# Mutating an antibody Fv against a molybdopterin synthase sulfur carrier subunit

The starting design was an antibody Fv that sat across the strands and C-terminal tail of its target, the molybdopterin synthase sulfur carrier subunit from Chloroflexota. Every structure and effect described here was computed, and none rests on a binding measurement.

Target sequence: MNIHIRYFASLREIVGRSEETLTLSEGASVADARTHLLTRYPRLQSIIERCIYALNKQYVPMETTLHDGDEVVFIPPMGGGRECSQSR

Starting design: VH: QVQLQESGPGLVKPSETLSLTCTVSGGSVSDEKYSWGWIRQPPGKGLEWIGSINSEEITNYNPSLKSRVTISVDTSKNQFSLKMNSMTAADTAVYYCARLVLLPSSRDPSSSTEVFDYWGQGTLVTVSS VL: QSALTQPPSVSGAPGQRVAISCTGSSAQIEPGGDVHWYQQLPRTAPKLLIYGSTKRASGVPDRFSGSQSGTSASLVITGLQPEDEADYFCQSFVRSRVVNVFGTGTKVTVL

Backbone model:
């Protein structure tokens, strides 16, 4: 089955492209897609484990089963010490 | 400095749809770093997360409310909105919009956490027959 | 998902120490899950106080501190001031299910 990946934020920078199609075994999960991407792009290791996952524009658990034509986005955590400041 | 302001009707009849808008200033709803969310607080009670939306229009909803909630974004107005169908007296609350940020977990460097770092002032919505 | 458990109220005199507990199940505060804290002054919106279990938001006095062990977290206020009279809420992010859970809230009264 073919899964459409859209790379978000820092993942896009590491991979060097905004989107890609993966071929995965029938019954594969979001976690299986994550493992496949790690094999192909080892530089994702420190970031991809911390991601949350979107399937067809809704957040889902990593165990979620994929189907042909699904769109998956991996959302990495952001830096943000200043972003978490209170206003005075 | 980012600021958020809720707007919408303060009174909704039972069974009708609530529609609220949050206007963002000093920042952009298109910023990839953030999600934009709704939280409610019944009078004298605690906080309940409703849901969120990000710059890619990826939505996240509280499972207990998901069947009747829609969150959307309007980038041209720098706003995001809440629609909640089938309102009842139990939905009477102060409604807040807020900015959310996903951060690395302090307790586990291989995990992440989400925090509400800026809040609007809130708007009271009363559901009355 | 039910709320994280907090005591309904705590009180102390000015200058004293008060502590607020926040507890949940492992389904509400996962292994490696942080706990965040918000202060809600009377008739105002909540604002971020502590994030990442222990880190103070900018502008928060160092008399506020947070800690966590497993599924239990604590907010401590030392040198209690009259302006600390507020409601305090904890919150967790359940990463495996992508949900946010707030605590029941604690009213701090300054005597």
């Amino acid at each position: 089955m073919n899964i459409h990946i859209r790379y978000f934020a820092s993942l896009r920078e590491i991979v060097g492209r905004s989107e890609e199609t993966l071929t995965l075994s029938e019954g594969a999960s979001v976690a299986d897609a994550r493992t496949h991407l790690l094999t192909r792009y080892p530089r994702l290791q420190s970031i991809i484990e911390r991601c949350i996952y979107a399937l067809n524009k809704q957040y889902v658990p990593m165990e979620t089963t994929l189907h042909d034509g699904d769109e998956v986005v991996f959302i990495p955590p952001m830096g943000g010490g200043r972003e978490c400041s209170q206003s005075r | 400095q980012v600021q958020l302001q809720e707007s919408g009707p303060g009174l909704v009849k039972p069974s009708e749809t609530l529609s609220l808008t949050c206007t963002v200033s000093g920042g952009s709803v298109s910023d990839e770093k953030y999600s934009w969310g709704w939280i409610r607080q019944p009078p004298g009670k605690g906080l309940e997360w409703i849901g969120s939306i990000n710059s890619e229009e990826i939505t996240n909803y509280n499972p207990s409310l998901k069947s009747r909630v829609t969150i959307s974004v309007d980038t041209s107005k720098n706003q995001f909105s809440l629609k909640m169908n089938s309102m009842t007296a139990a939905d009477t609350a102060v409604y807040y919009c807020a900015r959310l940020v996903l951060l690395p977990s302090s307790r586990d460097p291989s995990s992440s956490t989400e925090v509400f770092d800026y809040w609007g002032q809130g708007t009271l919505v009363t559901v009355s027959s | 998902q039910s709320a994280l458990t907090q005591p309904p109220s705590v009180s102390g005199a000015p200058g004293q120490r008060v502590a607020i507990s926040c507890t949940g199940s492992s389904a509400q505060i996962e292994p490696g899950g942080d706990v965040h804290w918000y202060q809600q002054l009377p008739r105002t919106a909540p604002k971020l106080l502590i994030y990442g279990s222990t880190k103070r938001a900018s502008g928060v006095p160092d008399r506020f501190s947070g800690s966590q062990s497993g599924t239990s977290a604590s907010l401590v206020i030392t040198g209690l001031q009259p302006e600390d009279e507020a409601d305090y809420f904890c919150q967790s992010f359940v990463r495996s299910r992508v949900v946010n859970v707030f605590g029941t809230g604690t009213k701090v009264t300054v005597l």

Binder residues carry a VH or VL label, and unlabelled residues belong to the target. Numbering is sequential along each chain and follows no antibody scheme.

VH I58 lay on a patch around target A54, Y59 and V73, while VH E32 and VH E56 formed salt bridges with R12 and R6. VH L102 rested against I52 and P77. CDR-L3 met the E49 to Y53 stretch, and CDR-L2 and the nearby framework touched the tail.

## 1. VH position 58

Mutating I to V at position 58 of VH, in CDR-H2, gave far lower predicted affinity than the starting design, which remained the incumbent. Isoleucine had contacted target A54, K57, Q58, Y59 and V73, whereas the mutant could not be placed reliably. Valine is one carbon shorter, so it may have underfilled this patch.

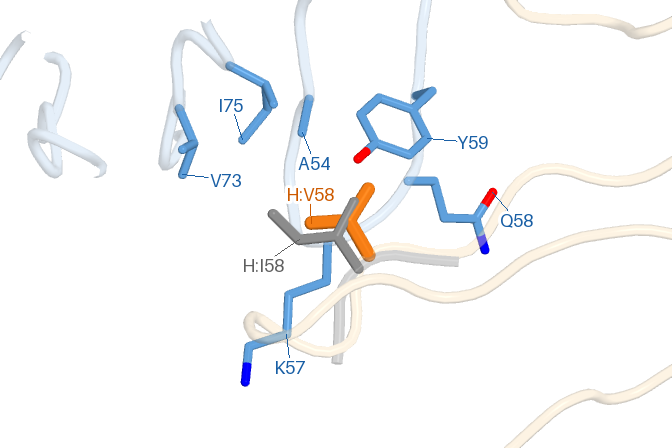
VH I to V at position 58, overlaid on the earlier pose, with the old side chain gray, the new one orange and target residues including A54, Y59 and V73 blue. Here and below, any dashes link polar atoms that lie close in one sampled model; the description keeps to bonds found in a majority of the models.

## 2. VH position 101 and VL position 95

The mutant combining V to R at position 101 of VH with R to K at position 95 of VL ranked better and became the incumbent. In CDR-H3, valine had only grazed target C84; arginine packed against it and hydrogen bonded to the R82 backbone. In CDR-L3, lysine kept the bonds to the E49 and C51 backbones, lost one to Y53 and avoided a close approach to target R34. VL also gained tail contacts. Reduced charge repulsion or a better hold on the tail could have helped, but this pair alone could not separate them.

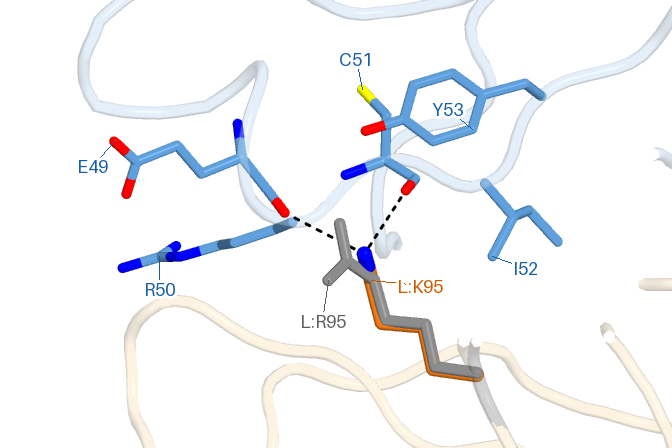
VL R to K at position 95, beside target E49, R50, C51 and Y53.

## 3. VH position 102 and VL position 51

Together, L to F at position 102 of VH and Y to R at position 51 of VL left predicted affinity about level and were not kept. The CDR-H3 phenylalanine preserved the backbone bond with target M78 and added contacts with I75 and P76. The framework arginine lost tyrosine's hold on E83 and C84. A gain may have offset a loss, or neither mattered much.

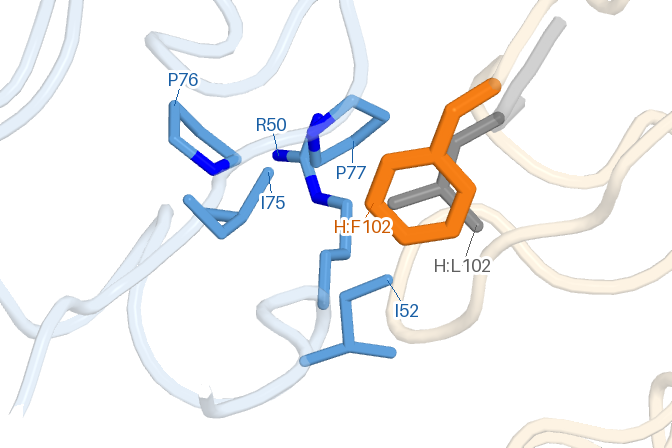
VH L to F at position 102, with target I52, I75, P76 and P77.

## 4. VH position 58

With I to L at position 58 of VH, the mutant ranked alongside the incumbent, and isoleucine stayed. Leucine traded target Q58 for I75 while still covering A54, K57, Y59 and V73. The patch apparently accepted different branching when hydrophobic bulk was preserved.

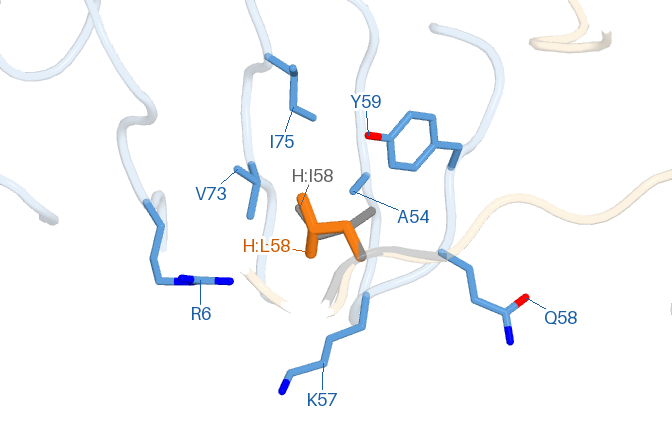
VH I to L at position 58, among target A54, Y59, V73 and I75.

## 5. VH positions 104 and 118

The predicted effect of P to W at position 104 and Y to H at position 118, both in CDR-H3 of VH, was strongly negative. Proline had rested on target P77 and tyrosine on S87. The Fv now adopted a different pose, with tryptophan on A54, K57 and Y59 and histidine lacking a stable partner. The bulky ring may not have fitted the original arrangement, although its effect was not isolated.

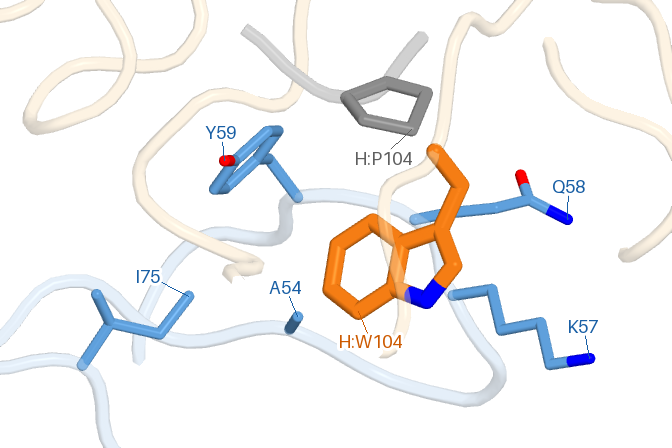
VH P to W at position 104, with the old binder overlaid on the new pose near target A54, K57 and Y59.

## 6. VH positions 56 and 58

Changing E to W at position 56 and I to D at position 58 of VH was predicted to impair binding severely. No trustworthy pose emerged. The first mutation removed the acid that had paired with target R6, and the second put a charge where isoleucine had covered a largely nonpolar patch. Either could have been responsible.

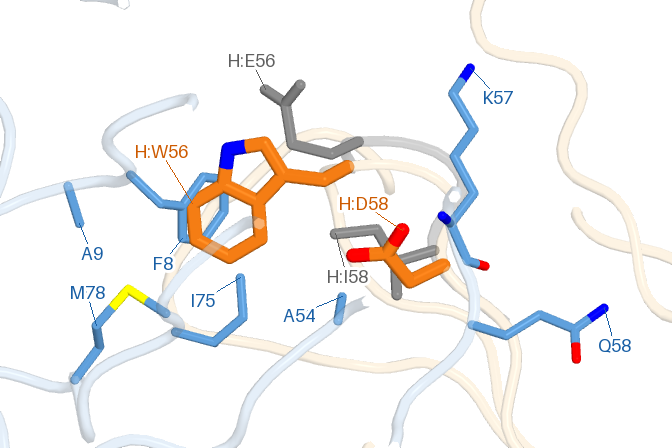
VH E to W at position 56 and I to D at position 58, overlaid on the earlier pose by target F8, A54 and I75.

## 7. VH position 101

Reverting R to V at position 101 of VH had a neutral predicted effect, and the incumbent kept its arginine. Valine gave up the contacts with target R82 and C84 and leaned on M78, as did VH Y34. Since this mutant retained VL K95, the lysine probably accounted for most of the gain in mutant 2.

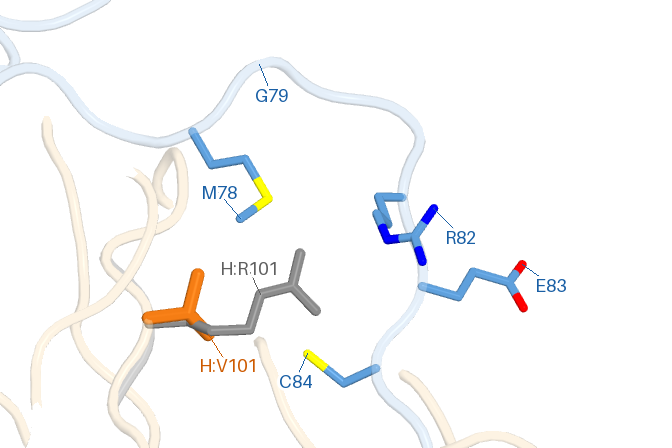
VH R to V at position 101, near target M78, R82 and C84.

## 8. VL position 98

A mutation of V to L at position 98 of VL, in CDR-L3, was expected to enhance affinity and was carried forward. Valine had reached only target Y59, whereas leucine also touched I52, V60 and P61. Its extra length plausibly filled this nonpolar surface better. Elsewhere, VH E57 gained a salt bridge with target K57, VH I58 reached I75 and VH R101 bonded to the E83 backbone, while VH N54 lost its bond to Y59.

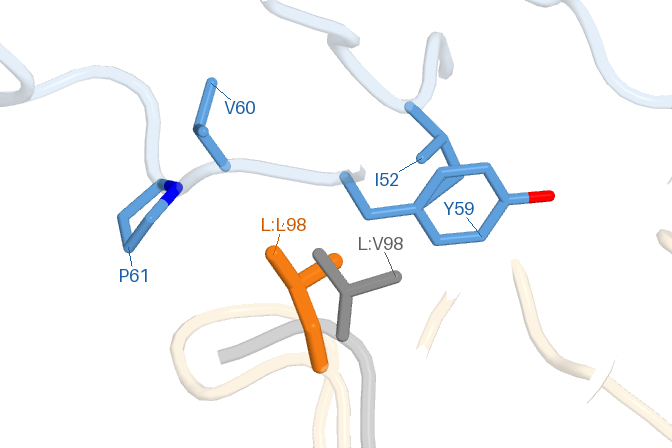
VL V to L at position 98, against target I52, Y59, V60 and P61.

## 9. VH position 102

Predicted affinity hardly moved with L to V at position 102 of VH, so the new incumbent stood. Valine retained the packing against target I52 and P77 and the backbone bond with M78, which needs no particular side chain. Nearby contacts shifted, with VH E114 picking up I52 as VL K95 and VL L98 let go of it.

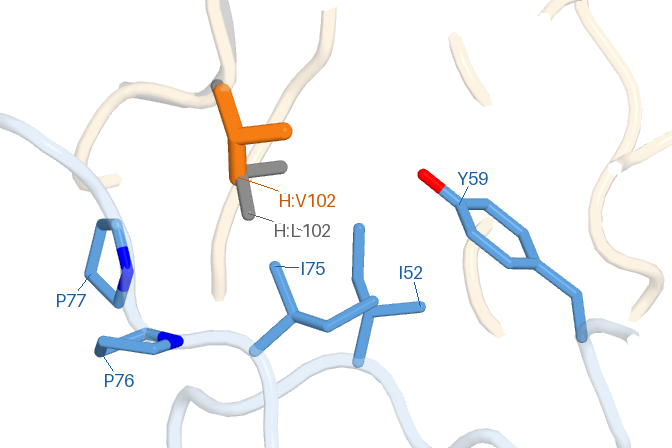
VH L to V at position 102, with target I52 and P77.

## 10. VH position 58

The mutant with I to M at position 58 of VH ranked about the same and was not adopted. Methionine lost target Q58, reached F8 and kept the other contacts. As with leucine, a nonpolar side chain larger than valine seemed sufficient.

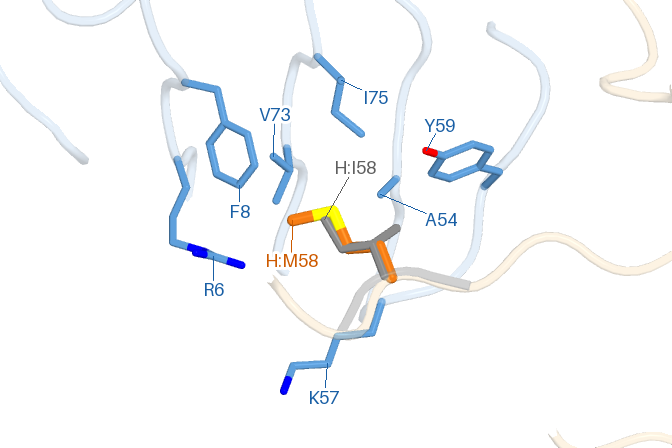
VH I to M at position 58, among target F8, A54, Y59, V73 and I75.

## 11. VL position 98

Predicted affinity was lower after L to I at position 98 of VL, and leucine was retained. Isoleucine held target Y59, V60 and P61 but missed I52. The VH E57 salt bridge and the contact of VH I58 with I75 also disappeared. Like valine, isoleucine branches next to the backbone, which may suit this site less well. Missing I52 was probably not the whole explanation, since mutant 9 had tolerated that loss.

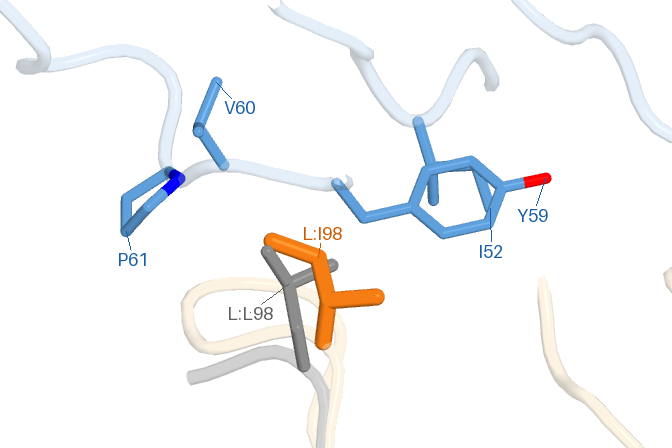
VL L to I at position 98, beside target I52, Y59, V60 and P61.

## 12. VH positions 104 and 112

A mutant carrying P to R at position 104 and S to F at position 112 of VH ranked far worse. Arginine still touched target P77 but lost G80 and brought its positive charge close to R50. Phenylalanine lay against R50, C51 and I52, without serine's hydrogen bond to the R50 backbone. Repulsion, the missing bond or a CDR-H3 loosened by losing proline could each have contributed.

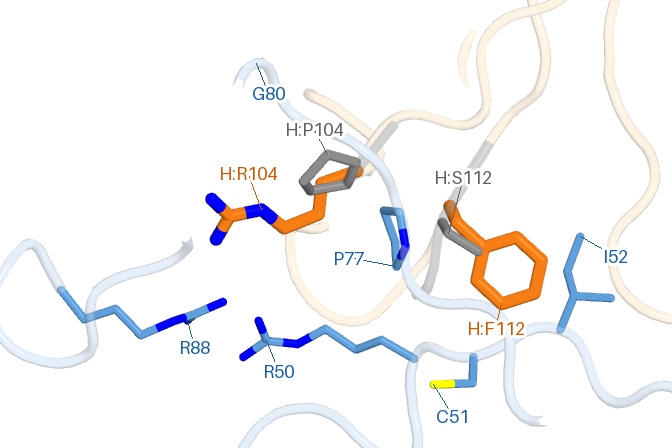
VH P to R at position 104 and S to F at position 112, around target R50, I52 and P77.

## 13. VH position 118 and VL position 96

Little change in affinity was predicted for Y to Q at position 118 of VH with S to A at position 96 of VL, and neither was kept. Glutamine replaced ring packing against target S87 with a hydrogen bond. Alanine, like serine, only brushed P61. Both sites appeared peripheral.

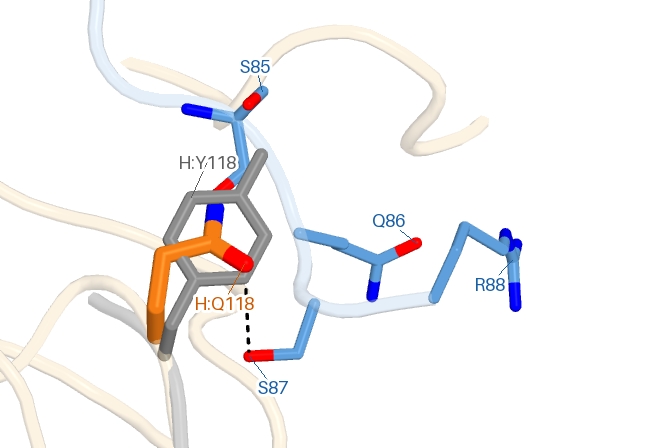
VH Y to Q at position 118, alongside target S85 to R88.

## 14. VH position 111 and VL position 58

Pairing S to Q at position 111 of VH with S to Q at position 58 of VL left the ranking essentially unchanged, and the incumbent stayed. The VH residue remained at the fringe of target R50. In CDR-L2, glutamine lost serine's contacts along E83 to Q86, including backbone hydrogen bonds. The lack of a penalty suggested that these tail contacts contributed little.

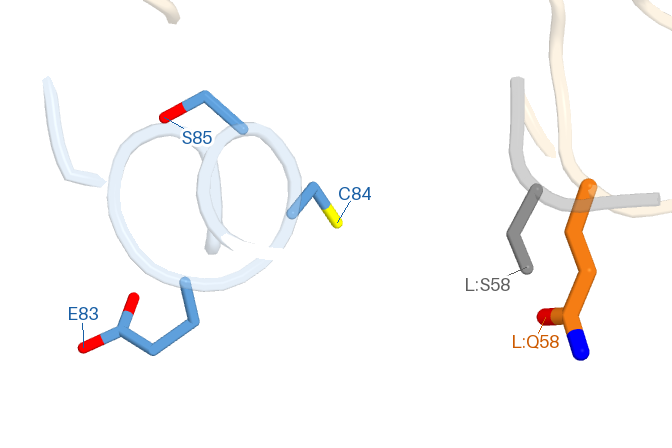
VL S to Q at position 58, by target E83, C84 and S85.

## 15. VH position 102 and VL position 51

The predicted effect of L to I at position 102 of VH plus Y to L at position 51 of VL was negligible, and both were dropped. Isoleucine reproduced the contacts with target I52, P77 and M78. The VL leucine made no lasting contact where tyrosine had held E83 and C84, again pointing to a dispensable grip on the tail.

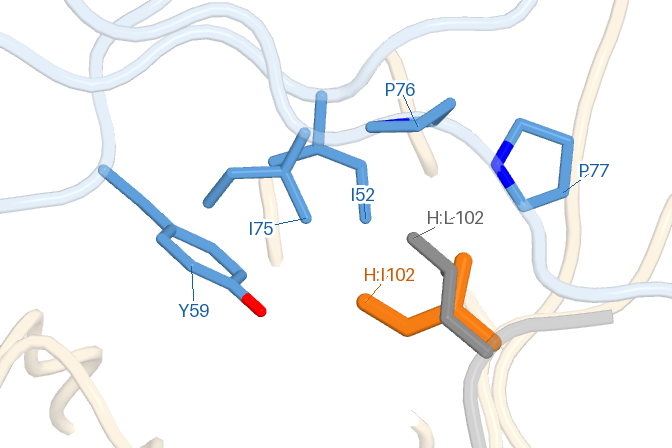
VH L to I at position 102, near target I52 and P77.

## 16. VH position 118 and VL position 51

Mutating Y to F at position 118 of VH and Y to K at position 51 of VL produced a near tie that left the incumbent in place. Phenylalanine left target S87 and only skimmed C84. Lysine exchanged the E83 and C84 contacts for a hydrogen bond to S85. The tail seemed to accommodate several arrangements.

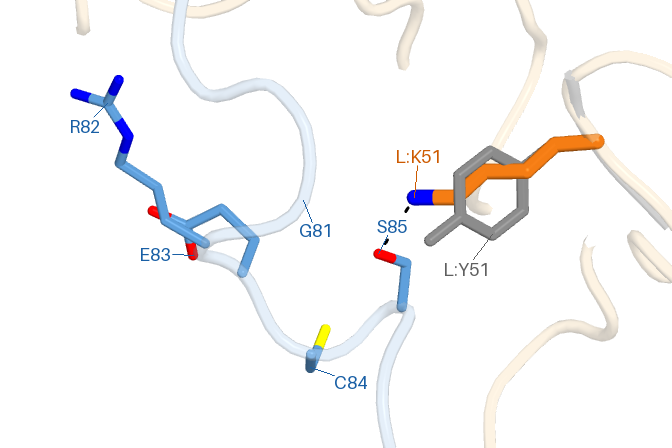
VL Y to K at position 51, with target E83, C84 and S85.

## 17. VH positions 56 and 110

In VH, E to N at position 56 with S to Q at position 110 was expected to reduce affinity sharply. Asparagine still touched target F8 but lost the salt bridge with R6, and VH E32 slipped off A9. VH position 110 had scant contact with E49 and R50 before or after. The missing charge pair was the likelier cause, though it was not tested alone.

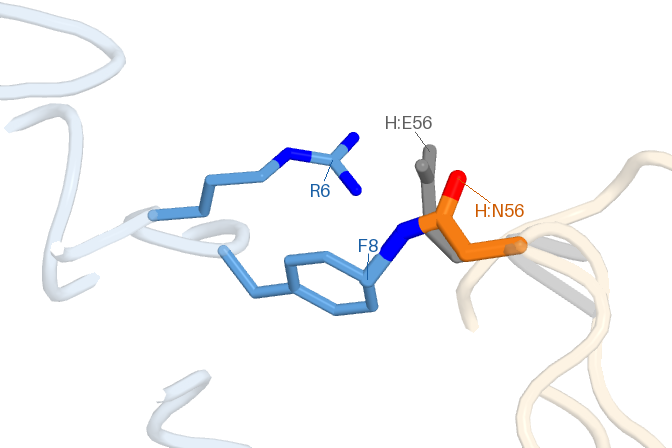
VH E to N at position 56, beside target R6 and F8.

## 18. VH positions 32 and 102

Predicted affinity was far lower with E to P at position 32 and L to E at position 102 of VH. The model found no dependable placement for this mutant. Proline removed the CDR-H1 acid that had paired with target R12 and touched F8 and A9, while glutamate introduced a charge where leucine had met I52 and P77. Either loss was a plausible cause.

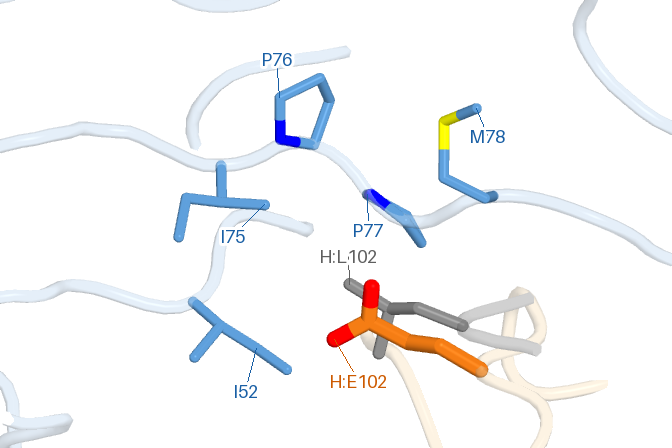
VH L to E at position 102, overlaid on the earlier pose near target I52, P77 and M78.

## The final design

Mutant 8 was the best overall, ranking far better than the start, and its interface was predicted with confidence. It carried V to R at position 101 of VH, together with R to K at position 95 and V to L at position 98 of VL.

Final design: VH: QVQLQESGPGLVKPSETLSLTCTVSGGSVSDEKYSWGWIRQPPGKGLEWIGSINSEEITNYNPSLKSRVTISVDTSKNQFSLKMNSMTAADTAVYYCARLRLLPSSRDPSSSTEVFDYWGQGTLVTVSS VL: QSALTQPPSVSGAPGQRVAISCTGSSAQIEPGGDVHWYQQLPRTAPKLLIYGSTKRASGVPDRFSGSQSGTSASLVITGLQPEDEADYFCQSFVKSRLVNVFGTGTKVTVL

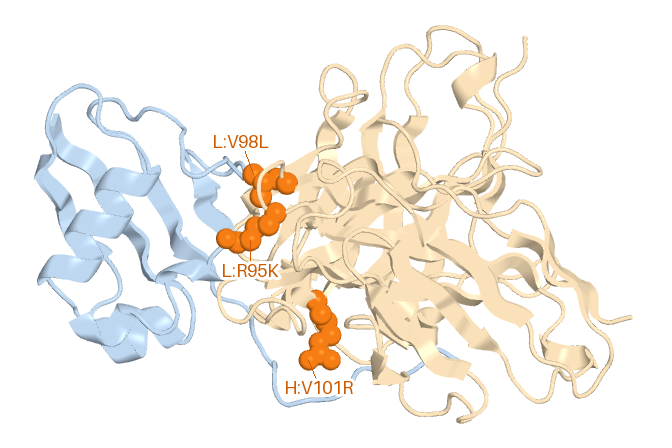
The final complex, with the target pale blue, the binder pale orange and side chains that differ from the start as orange spheres.

## What the target wants from a binder

The predictions favored nonpolar coverage of target I52, A54, Y59, V73 and P77. That meant isoleucine, leucine or methionine at VH 58, and leucine over valine or isoleucine at VL 98. VH 102 was more permissive, keeping its backbone bond with M78 with every hydrophobic residue tried.

Around this core, lysine appeared preferable to arginine at VL 95. Paired mutations also argued, less directly, for keeping acids at VH 32 and VH 56 opposite target R12 and R6, along with VH P104 and VH S112. Contacts with the tail from R82 onward could often be exchanged or lost at little predicted cost.

The predictions disfavored shrinking VH 58 to valine. On the evidence of the double mutants, they also weighed against acids on the nonpolar patches, removal of the salt bridges to R6 and R12, and bulky or positive replacements at VH 104, near target R50 and P77.